Designing an antibody against a clostridial tetratricopeptide repeat protein

How can an antibody grip a surface where oily side chains lie among charged ones? This largely helical site mixes leucines with lysines and glutamates, so a binder must cover the nonpolar patches without leaving charges short of water or partners. The target is a tetratricopeptide repeat protein from Clostridium sporogenes, possibly just one domain of it.

Target sequence: MHIKRTYIYIELLEKIIKIDESDEYLYEEIINGYILLKEFKKAIEYCNRYFEKFKKSEKPYLLIMKIYFINKNRTKFNKVLEKLKESNIILNKDSLNLIKFWLEGEI

Starting antibody variable domains: VH: QVQLQQSGAELVKPGASVKLSCKASGYTFTSKRIYWVKQRPGQGLEWIGEINPYNGYTNFNEKFKSKATLTVDKSSSTAYMQLSSLTSEDSAVYYCTRGILSNYWGQGTLVTVSA VL: DIQMTQSPASLSVSVGETVTITCRASENVKDYLAWYQQKQGKSPQLLVYAGAYLDDGVPSRFSGSGSGTQYSLKINSLQSEDFGSYYCQHHYDGTVTFGGGTKLEIK

Predicted complex (target, then binder):
Amino acid sequence: MHIKRTYIYIELLEKIIKIDESDEYLYEEIINGYILLKEFKKAIEYCNRYFEKFKKSEKPYLLIMKIYFINKNRTKFNKVLEKLKESNIILNKDSLNLIKFWLEGEI
Amino acid sequence: QVQLQQSGAELVKPGASVKLSCKASGYTFTSKRIYWVKQRPGQGLEWIGEINPYNGYTNFNEKFKSKATLTVDKSSSTAYMQLSSLTSEDSAVYYCTRGILSNYWGQGTLVTVSA
Amino acid sequence: DIQMTQSPASLSVSVGETVTITCRASENVKDYLAWYQQKQGKSPQLLVYAGAYLDDGVPSRFSGSGSGTQYSLKINSLQSEDFGSYYCQHHYDGTVTFGGGTKLEIK
């Protein structure tokens, strides 16, 4: 029930995003929904679309880093962080705190 | 407000042991590792080791594996470091800190090893 | 065993000058590189993590750069409160090593 409701919600958002491709929040909702469902390949695909539409946004970088942190893929996590640093995007405080938390590792 | 309060200065004889404490407050003690750092007078910083307060697991700088023992007491939110077989090389300030990328350091404990 | 070579060991400068401190790792530390400031008689304080990101509350006159095996800390327009010692630190591969330190003194 909860999983099926999430898939239905994402499907609706995917229809809406075709009408309003400039709504950054729709990308975030779709990506977070796929992360919740553990559909990581689809989540990464939408992160790439998000990055292409919003090249100055740190959010698609943070979402893909979150996926690699969850999957304990430090090699790919580090590569995304390197790309984020090369982008020269100014990160907000919450984004910096999240990166710092990931770099310290889980307890 | 996060605080790490360390025990007072120690004057000890060579060959003895000393147990230093680091009492944490203002956060969930088991959520962050505690790191211990040595600084000899006029010298730089050396990492001794770390302890995970959730499960008690430790990781040490090889140089300090036989010198230091790290423990925690969850009920008092306190981390401990015992230094054994003390020599003059062990005379230093010892810091505890919360997490590897920390702005929350204890005030340091001076240990003086003197005959 | 990753060794950290920090230079210079000491530097005498005036308020308003710009300084650069360098840190060389014997192996690639994958941007797991931090910089700390320690004022006389005080505990160390984090300035920079991931080689480039300023910690919360750190003035913008501080900047970190570099990657791989070579990193730098730059202090633009030195203030009187910036004098003290500076240490680089890696935390790559489950080990932690500090550089030998740089003492920054008033000329």
């Amino acid at each position: 029930m909860h999983i099926k409701r999430t898939y239905i919600y994402i499907e609706l958002l995917e229809k809406i995003i075709k009408i309003d491709e400039s709504d950054e929040y729709l990308y975030e909702e779709i990506i977070n929904g796929y992360i919740l469902l553990k559909e990581f390949k689809k989540a990464i695909e939408y992160c790439n679309r998000y990055f292409e539409k919003f090249k100055k946004s740190e959010k698609p970088y943070l979402l893909i880093m979150k996926i690699y942190f969850i999957n304990k893929n430090r090699t790919k996590f580090n590569k995304v962080l390197e790309k984020l640093k090369e982008s020269n995007i100014i990160l907000n405080k919450d984004s910096l705190n999240l990166i710092k938390f990931w770099l310290e590792g889980e307890i | 407000q996060v605080q790490l309060q360390q025990s007072g200065a120690e004057l000890v004889k060579p060959g003895a042991s000393v147990k230093l404490s680091c009492k944490a407050s203002g956060y969930t003690f088991t959520s962050k590792r505690i790191y211990w750092v040595k600084q000899r007078p006029g010298q730089g910083l050396e990492w001794i080791g770390e302890i995970n307060p959730y499960n008690g697991y430790t990781n040490f700088n090889e140089k300090f594996k036989s010198k230091a023992t790290l423990t925690v007491d969850k009920s008092s939110s306190t981390a401990y470091m015992q230094l054994s077989s003390l020599t003059s090389e062990d005379s230093a300030v010892y810091y505890c800190t919360r997490g590897i990328l920390s702005n929350y350091w204890g005030q340091g404990t001076l240990v003086t090893v003197s005959a | 065993d990753i060794q950290m070579t920090q230079s210079p060991a000491s530097l005498s400068v005036s308020v308003g000058e710009t300084v650069t401190i360098t840190c060389r790792a014997s192996e690639n530390v994958k941007d797991y590189l931090a910089w700390y400031q320690q004022k006389q008689g005080k505990s160390p304080q984090l300035l920079v993590y991931a080689g480039a990101y300023l910690d919360d509350g750190v003035p913008s006159r501080f900047s970190g750069s570099g990657s791989g095996t070579q990193y730098s800390l730059k202090i633009n327009s030195l203030q009187s409160e910036d004098f003290g010692s500076y240490y680089c630190q890696h935390h790559y591969d489950g080990t932690v090593t500090f550089g030998g330190g740089t003492k920054l003194e008033i000329k």

Nothing here is measured: both the structures and the effects of mutations come from a prediction model. Numbering is sequential along each chain. Each candidate is made from, and compared with, the best design so far, called the parent.

1. What does heavy-chain G99→A, in CDR-H3, do? The modelled interaction is essentially unchanged, and the parent stays. Glycine only grazes target E104, while alanine's methyl group rests against it. There seems to be room here, but little reward for filling it.

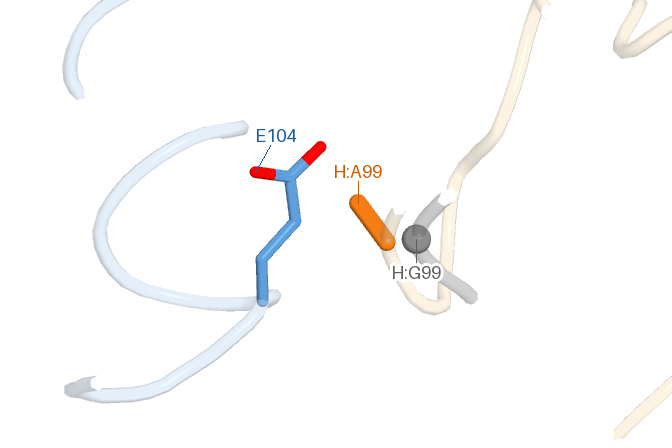
Heavy-chain G99→A beside target E104, with the old side chain gray, the new one orange and target residues blue. Dashes in these pictures mark polar contacts in a single prediction; some don't hold up in repeat predictions, and the text doesn't count them.

2. How does light-chain Y32→F + Y53→L, in CDR-L1 and CDR-L2, fare? It brings a large predicted loss and is dropped. In the parent, light-chain Y32 hydrogen-bonds to target N78 and lies against N78 and L103, while light-chain Y53 covers target L81, K85, L91, L96 and I99. The model cannot place the candidate reliably, so either the missing hydroxyl at 32 or the missing ring at 53 could be responsible.

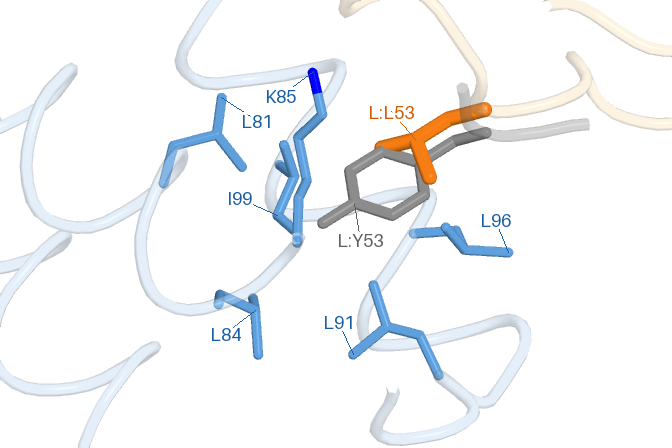
Light-chain Y53→L with target L81, L84, K85, L91, L96 and I99.

3. What follows from heavy-chain L101→I, in CDR-H3? The antibody is much less likely to bind, by the model, and the parent stands. Leucine rests on target K100 and E104, and its backbone hydrogen-bonds to K100. No dependable complex emerges with isoleucine. It is equally oily but branches nearer the backbone, which suggests that shape matters here.

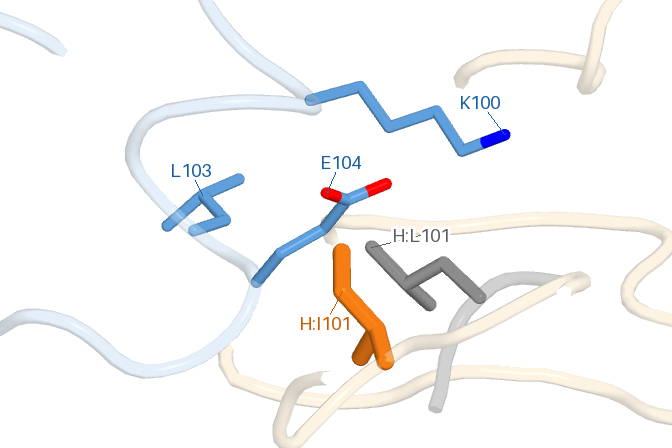
Heavy-chain L101→I with target K100, L103 and E104.

4. What about heavy-chain L101→N + light-chain D55→E, in CDR-H3 and CDR-L2? The modelled interaction gets far weaker, so neither is kept. Both original residues meet target K100, the leucine by packing and a backbone hydrogen bond, the aspartate by a salt bridge. Asparagine is more polar and glutamate longer, but with the candidate's position uncertain, their effects cannot be separated.

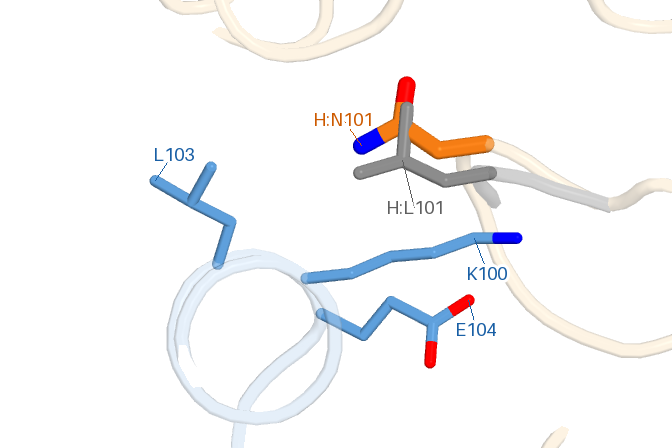
Heavy-chain L101→N, laid onto the parent's pose, with target K100, L103 and E104.

5. How does light-chain D55→Y turn out? The predicted loss is large, and the mutation is discarded. A bulky neutral ring replaces the carboxylate that pairs with target K100, and the model finds no convincing arrangement. Lost charge, crowding or both may explain it.

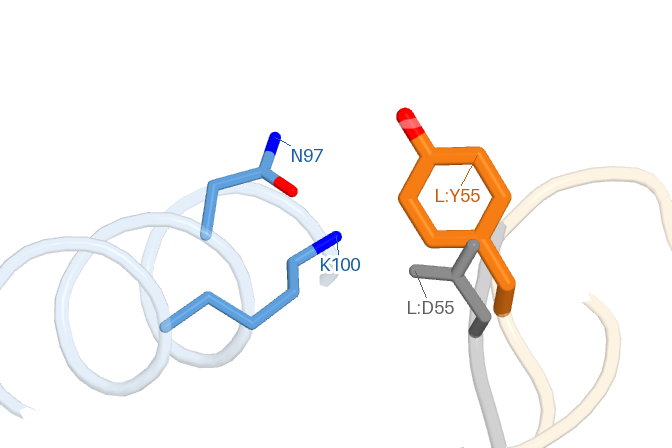
Light-chain D55→Y with target N97 and K100.

6. What comes of light-chain K30→H + A52→S, in CDR-L1 and CDR-L2? The result is a predicted gain, and this becomes the parent. Before and after, light-chain position 30 only brushes target N78, and position 52 only brushes target K85. These contacts do not explain the gain. Less positive charge and an added hydroxyl might suit a lysine-rich surface, but neither mutation is tested alone.

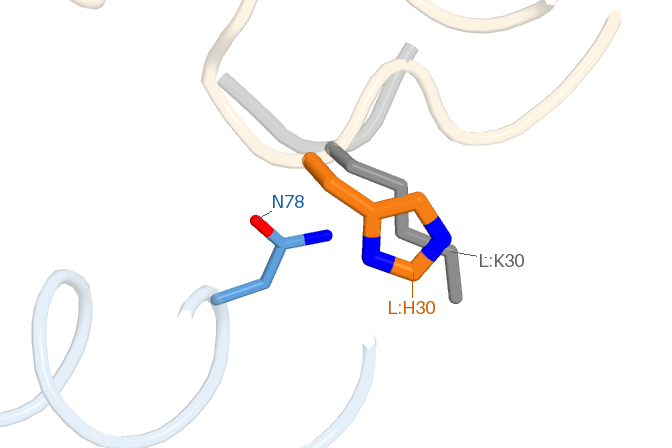
Light-chain K30→H beside target N78.

7. On this parent, what does heavy-chain L101→I + light-chain D56→E, in CDR-H3 and CDR-L2, do? The modelled interaction gets weaker, and both are set aside. Isoleucine still lies against target K100 and E104, but the backbone hydrogen bond to K100 disappears. Glutamate keeps the salt bridge to target K93 and adds packing there. Given candidate 3, isoleucine is the likelier cause.

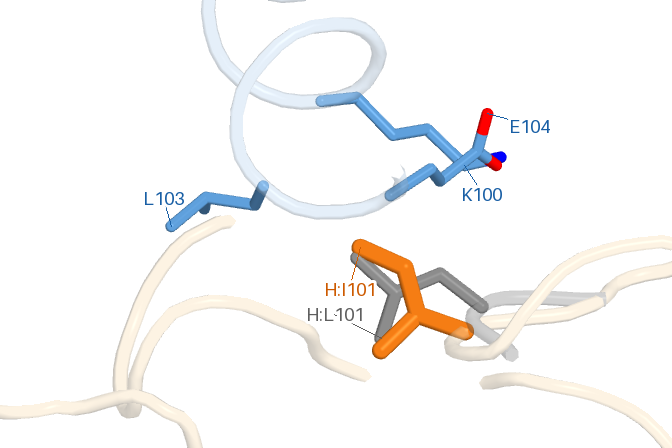
Heavy-chain L101→I with target K100, L103 and E104.

8. How about heavy-chain L101→N + light-chain G51→Q, the latter in CDR-L2? By the model, binding is far less likely, so the parent remains. The leucine's packing on target K100 and E104 is at stake again, while a long side chain replaces a glycine that skims target K85. Either could disturb the fit, and the predicted complex is too uncertain to show which.

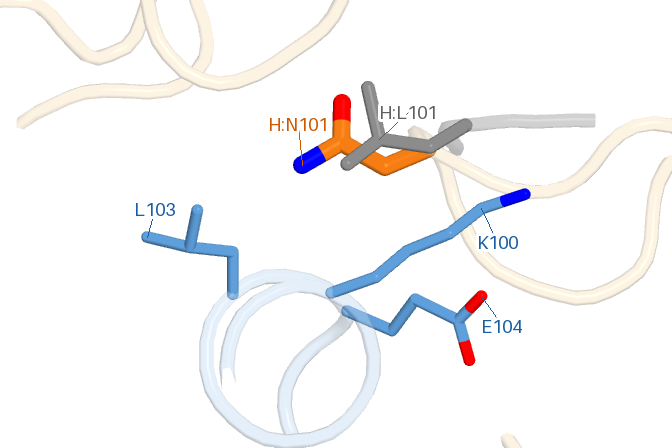
Heavy-chain L101→N with target K100, L103 and E104.

9. What happens with heavy-chain Y54→L, in CDR-H2? Predicted binding holds about level, and the parent is retained. Neither side chain makes lasting contact with the target, which probably explains the indifference.

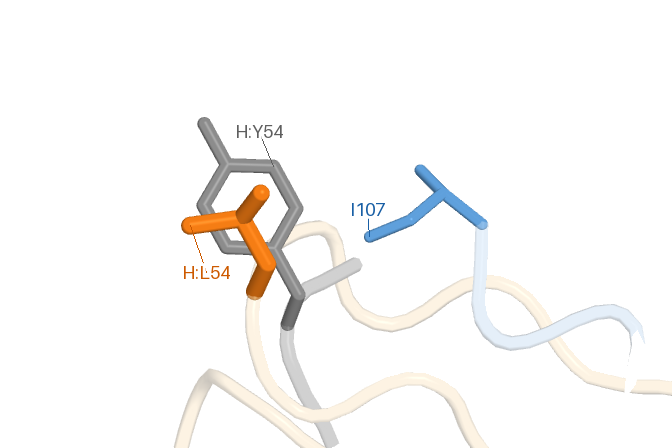
Heavy-chain Y54→L with target I107.

10. What is the effect of heavy-chain R33→K + light-chain Y53→F, in CDR-H1 and CDR-L2? The model sees no real difference, and neither is adopted. Where arginine hardly reaches target E106, lysine packs against it and forms a backbone hydrogen bond. Phenylalanine keeps tyrosine's contacts with target K85, L91, L96 and I99 and adds L81. Unless the mutations offset each other, the ring seems to matter more than its hydroxyl.

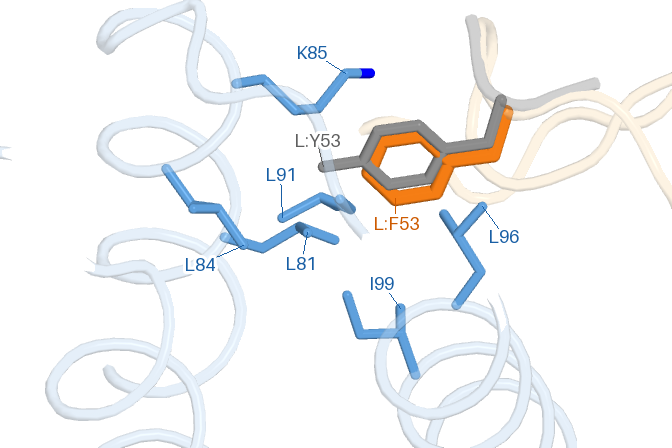
Light-chain Y53→F with target L81, L84, K85, L91, L96 and I99.

11. Where does light-chain Y49→F, in the framework just before CDR-L2, lead? The modelled interaction gets stronger, making this the new parent. Tyrosine hydrogen-bonds to the backbone of target L96 and leans on K100. Phenylalanine gives up that bond and packs against both residues. A hydroxyl must shed water to enter an interface, and here its bond may not repay that cost as well as plain nonpolar contact does.

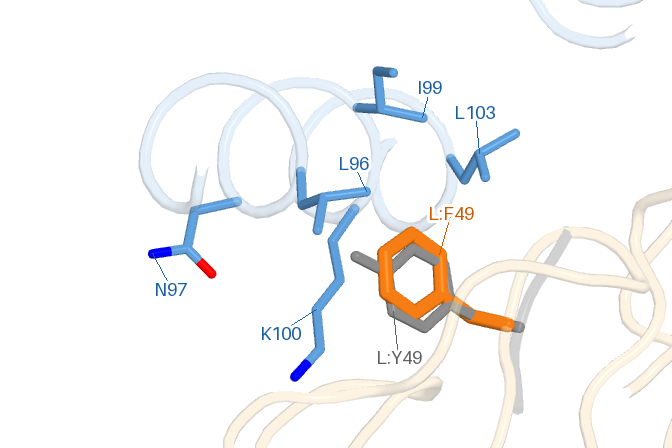
Light-chain Y49→F with target L96, N97, I99, K100 and L103.

12. What does light-chain F49→Y + D55→N bring? It gives a predicted loss and is not carried forward. Tyrosine regains its bond to the backbone of target L96 but stops packing on that residue. Asparagine reduces the salt bridge with target K100 to a hydrogen bond, and light-chain D56 loses its packing on target K93. Undoing the previous gain could account for the result, so the cost of removing the charge is unclear.

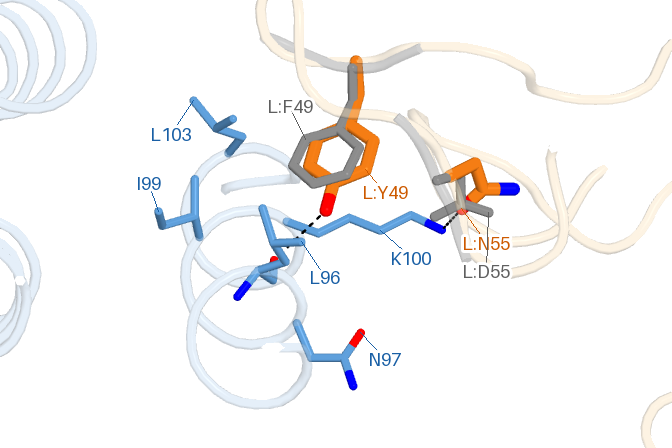
Light-chain F49→Y + D55→N with target L96, N97, I99, K100 and L103.

13. How does light-chain Y53→P + G94→E, in CDR-L2 and CDR-L3, compare? The antibody is much less likely to bind, by the model, and the parent is kept. Tyrosine spans target K85, L91 and L96, whereas proline reaches only L96 and also constrains the backbone. Light-chain position 94 has no consistent target contact either way. The lost ring is the more plausible cause, though it is not isolated.

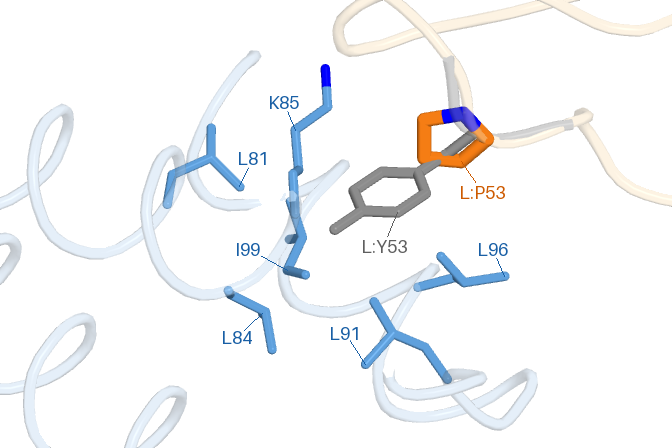
Light-chain Y53→P with target L81, L84, K85, L91, L96 and I99.

14. What results from heavy-chain L101→Q + light-chain Y92→D, in CDR-H3 and CDR-L3? A large predicted loss rules the pair out. Leucine's packing and backbone hydrogen bonds with target K100 and E104 give way to glancing contacts, and light-chain position 92 loses its faint touch on target N78. Light-chain H91 also leaves target L103, although heavy-chain K32 gains packing on target F101. The aspartate may contribute, but the pattern suggests heavy-chain 101 needs both leucine's shape and its nonpolar character.

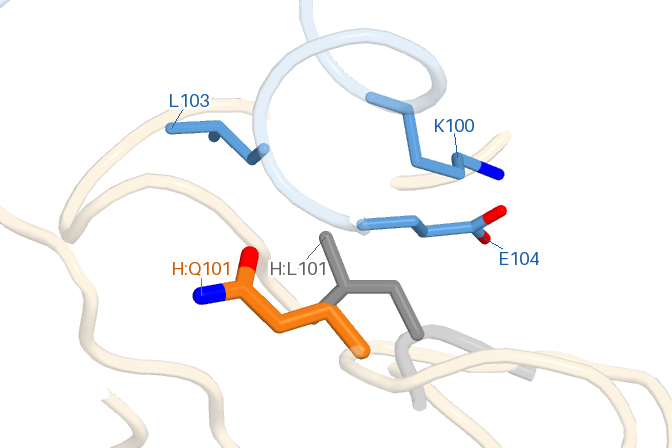
Heavy-chain L101→Q with target K100, L103 and E104.

15. What does light-chain Y32→F + D93→N, in CDR-L1 and CDR-L3, do? The modelled interaction weakens sharply, and the parent stays. Phenylalanine still rests on target N78 and L103 but cannot hydrogen-bond to N78. Light-chain position 93 stays at the fringe of target R74, now uncharged, and light-chain D31 comes close to the similarly negative target E82. Candidate 2 also lacks this hydroxyl, which suggests it matters, though both candidates carry another mutation.

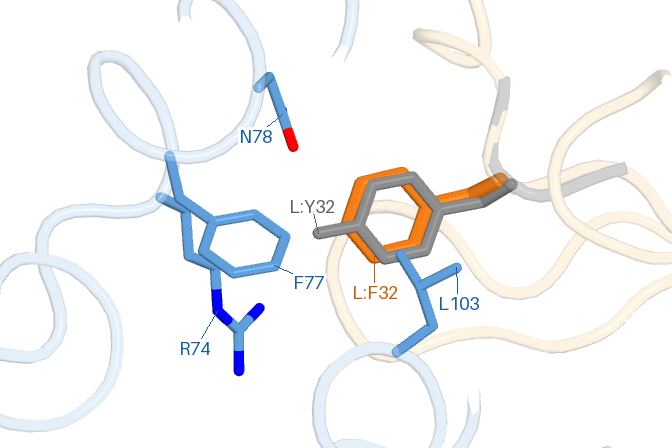
Light-chain Y32→F with target R74, F77, N78 and L103.

16. How does heavy-chain G99→T fare? Predicted binding is about the same, so the parent is unchanged. Unlike glycine, threonine hydrogen-bonds to target E104 and packs on E104 and E106. Heavy-chain R33 gains packing and a backbone hydrogen bond with target E106, but heavy-chain K32 loses its salt bridge to E104. These changes may simply cancel.

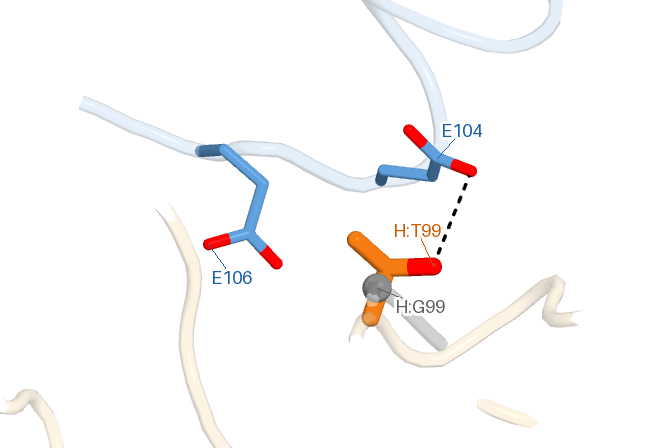
Heavy-chain G99→T with target E104 and E106.

The best design is candidate 11, carrying light-chain K30→H + Y49→F + A52→S. It is predicted to bind far more strongly than the starting antibody, and its interface is modelled with confidence. In that structure, light-chain S52 hydrogen-bonds to target K85.

Final sequences: VH: QVQLQQSGAELVKPGASVKLSCKASGYTFTSKRIYWVKQRPGQGLEWIGEINPYNGYTNFNEKFKSKATLTVDKSSSTAYMQLSSLTSEDSAVYYCTRGILSNYWGQGTLVTVSA VL: DIQMTQSPASLSVSVGETVTITCRASENVHDYLAWYQQKQGKSPQLLVFAGSYLDDGVPSRFSGSGSGTQYSLKINSLQSEDFGSYYCQHHYDGTVTFGGGTKLEIK

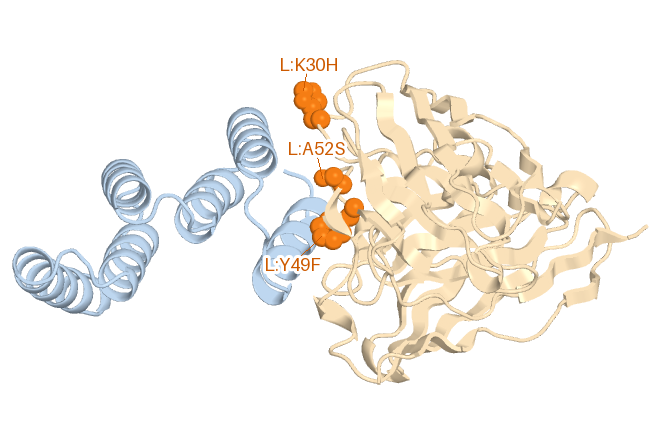
The final complex, with the target pale blue, the antibody pale orange and side chains that differ from the start as orange spheres.

What does this target want? The predictions favor leucine at heavy-chain 101 against target K100 and E104, phenylalanine at light-chain 49 against target L96 and K100, and an aromatic ring at light-chain 53 over target K85, L91 and L96. Less certainly, they favor tyrosine at light-chain 32, bonding to target N78. Light-chain H30 and S52 are supported as a pair.

Around this packing, the favored design matches charges: light-chain D31, D55 and D56 meet target K85, K100 and K93 respectively, and heavy-chain K32 meets target E104. The predictions argue against isoleucine or polar replacements at heavy-chain 101, a bulky neutral residue at light-chain 55, and probably losing the ring at light-chain 53. The mutations tried at heavy-chain 54 and 99 offer no predicted benefit.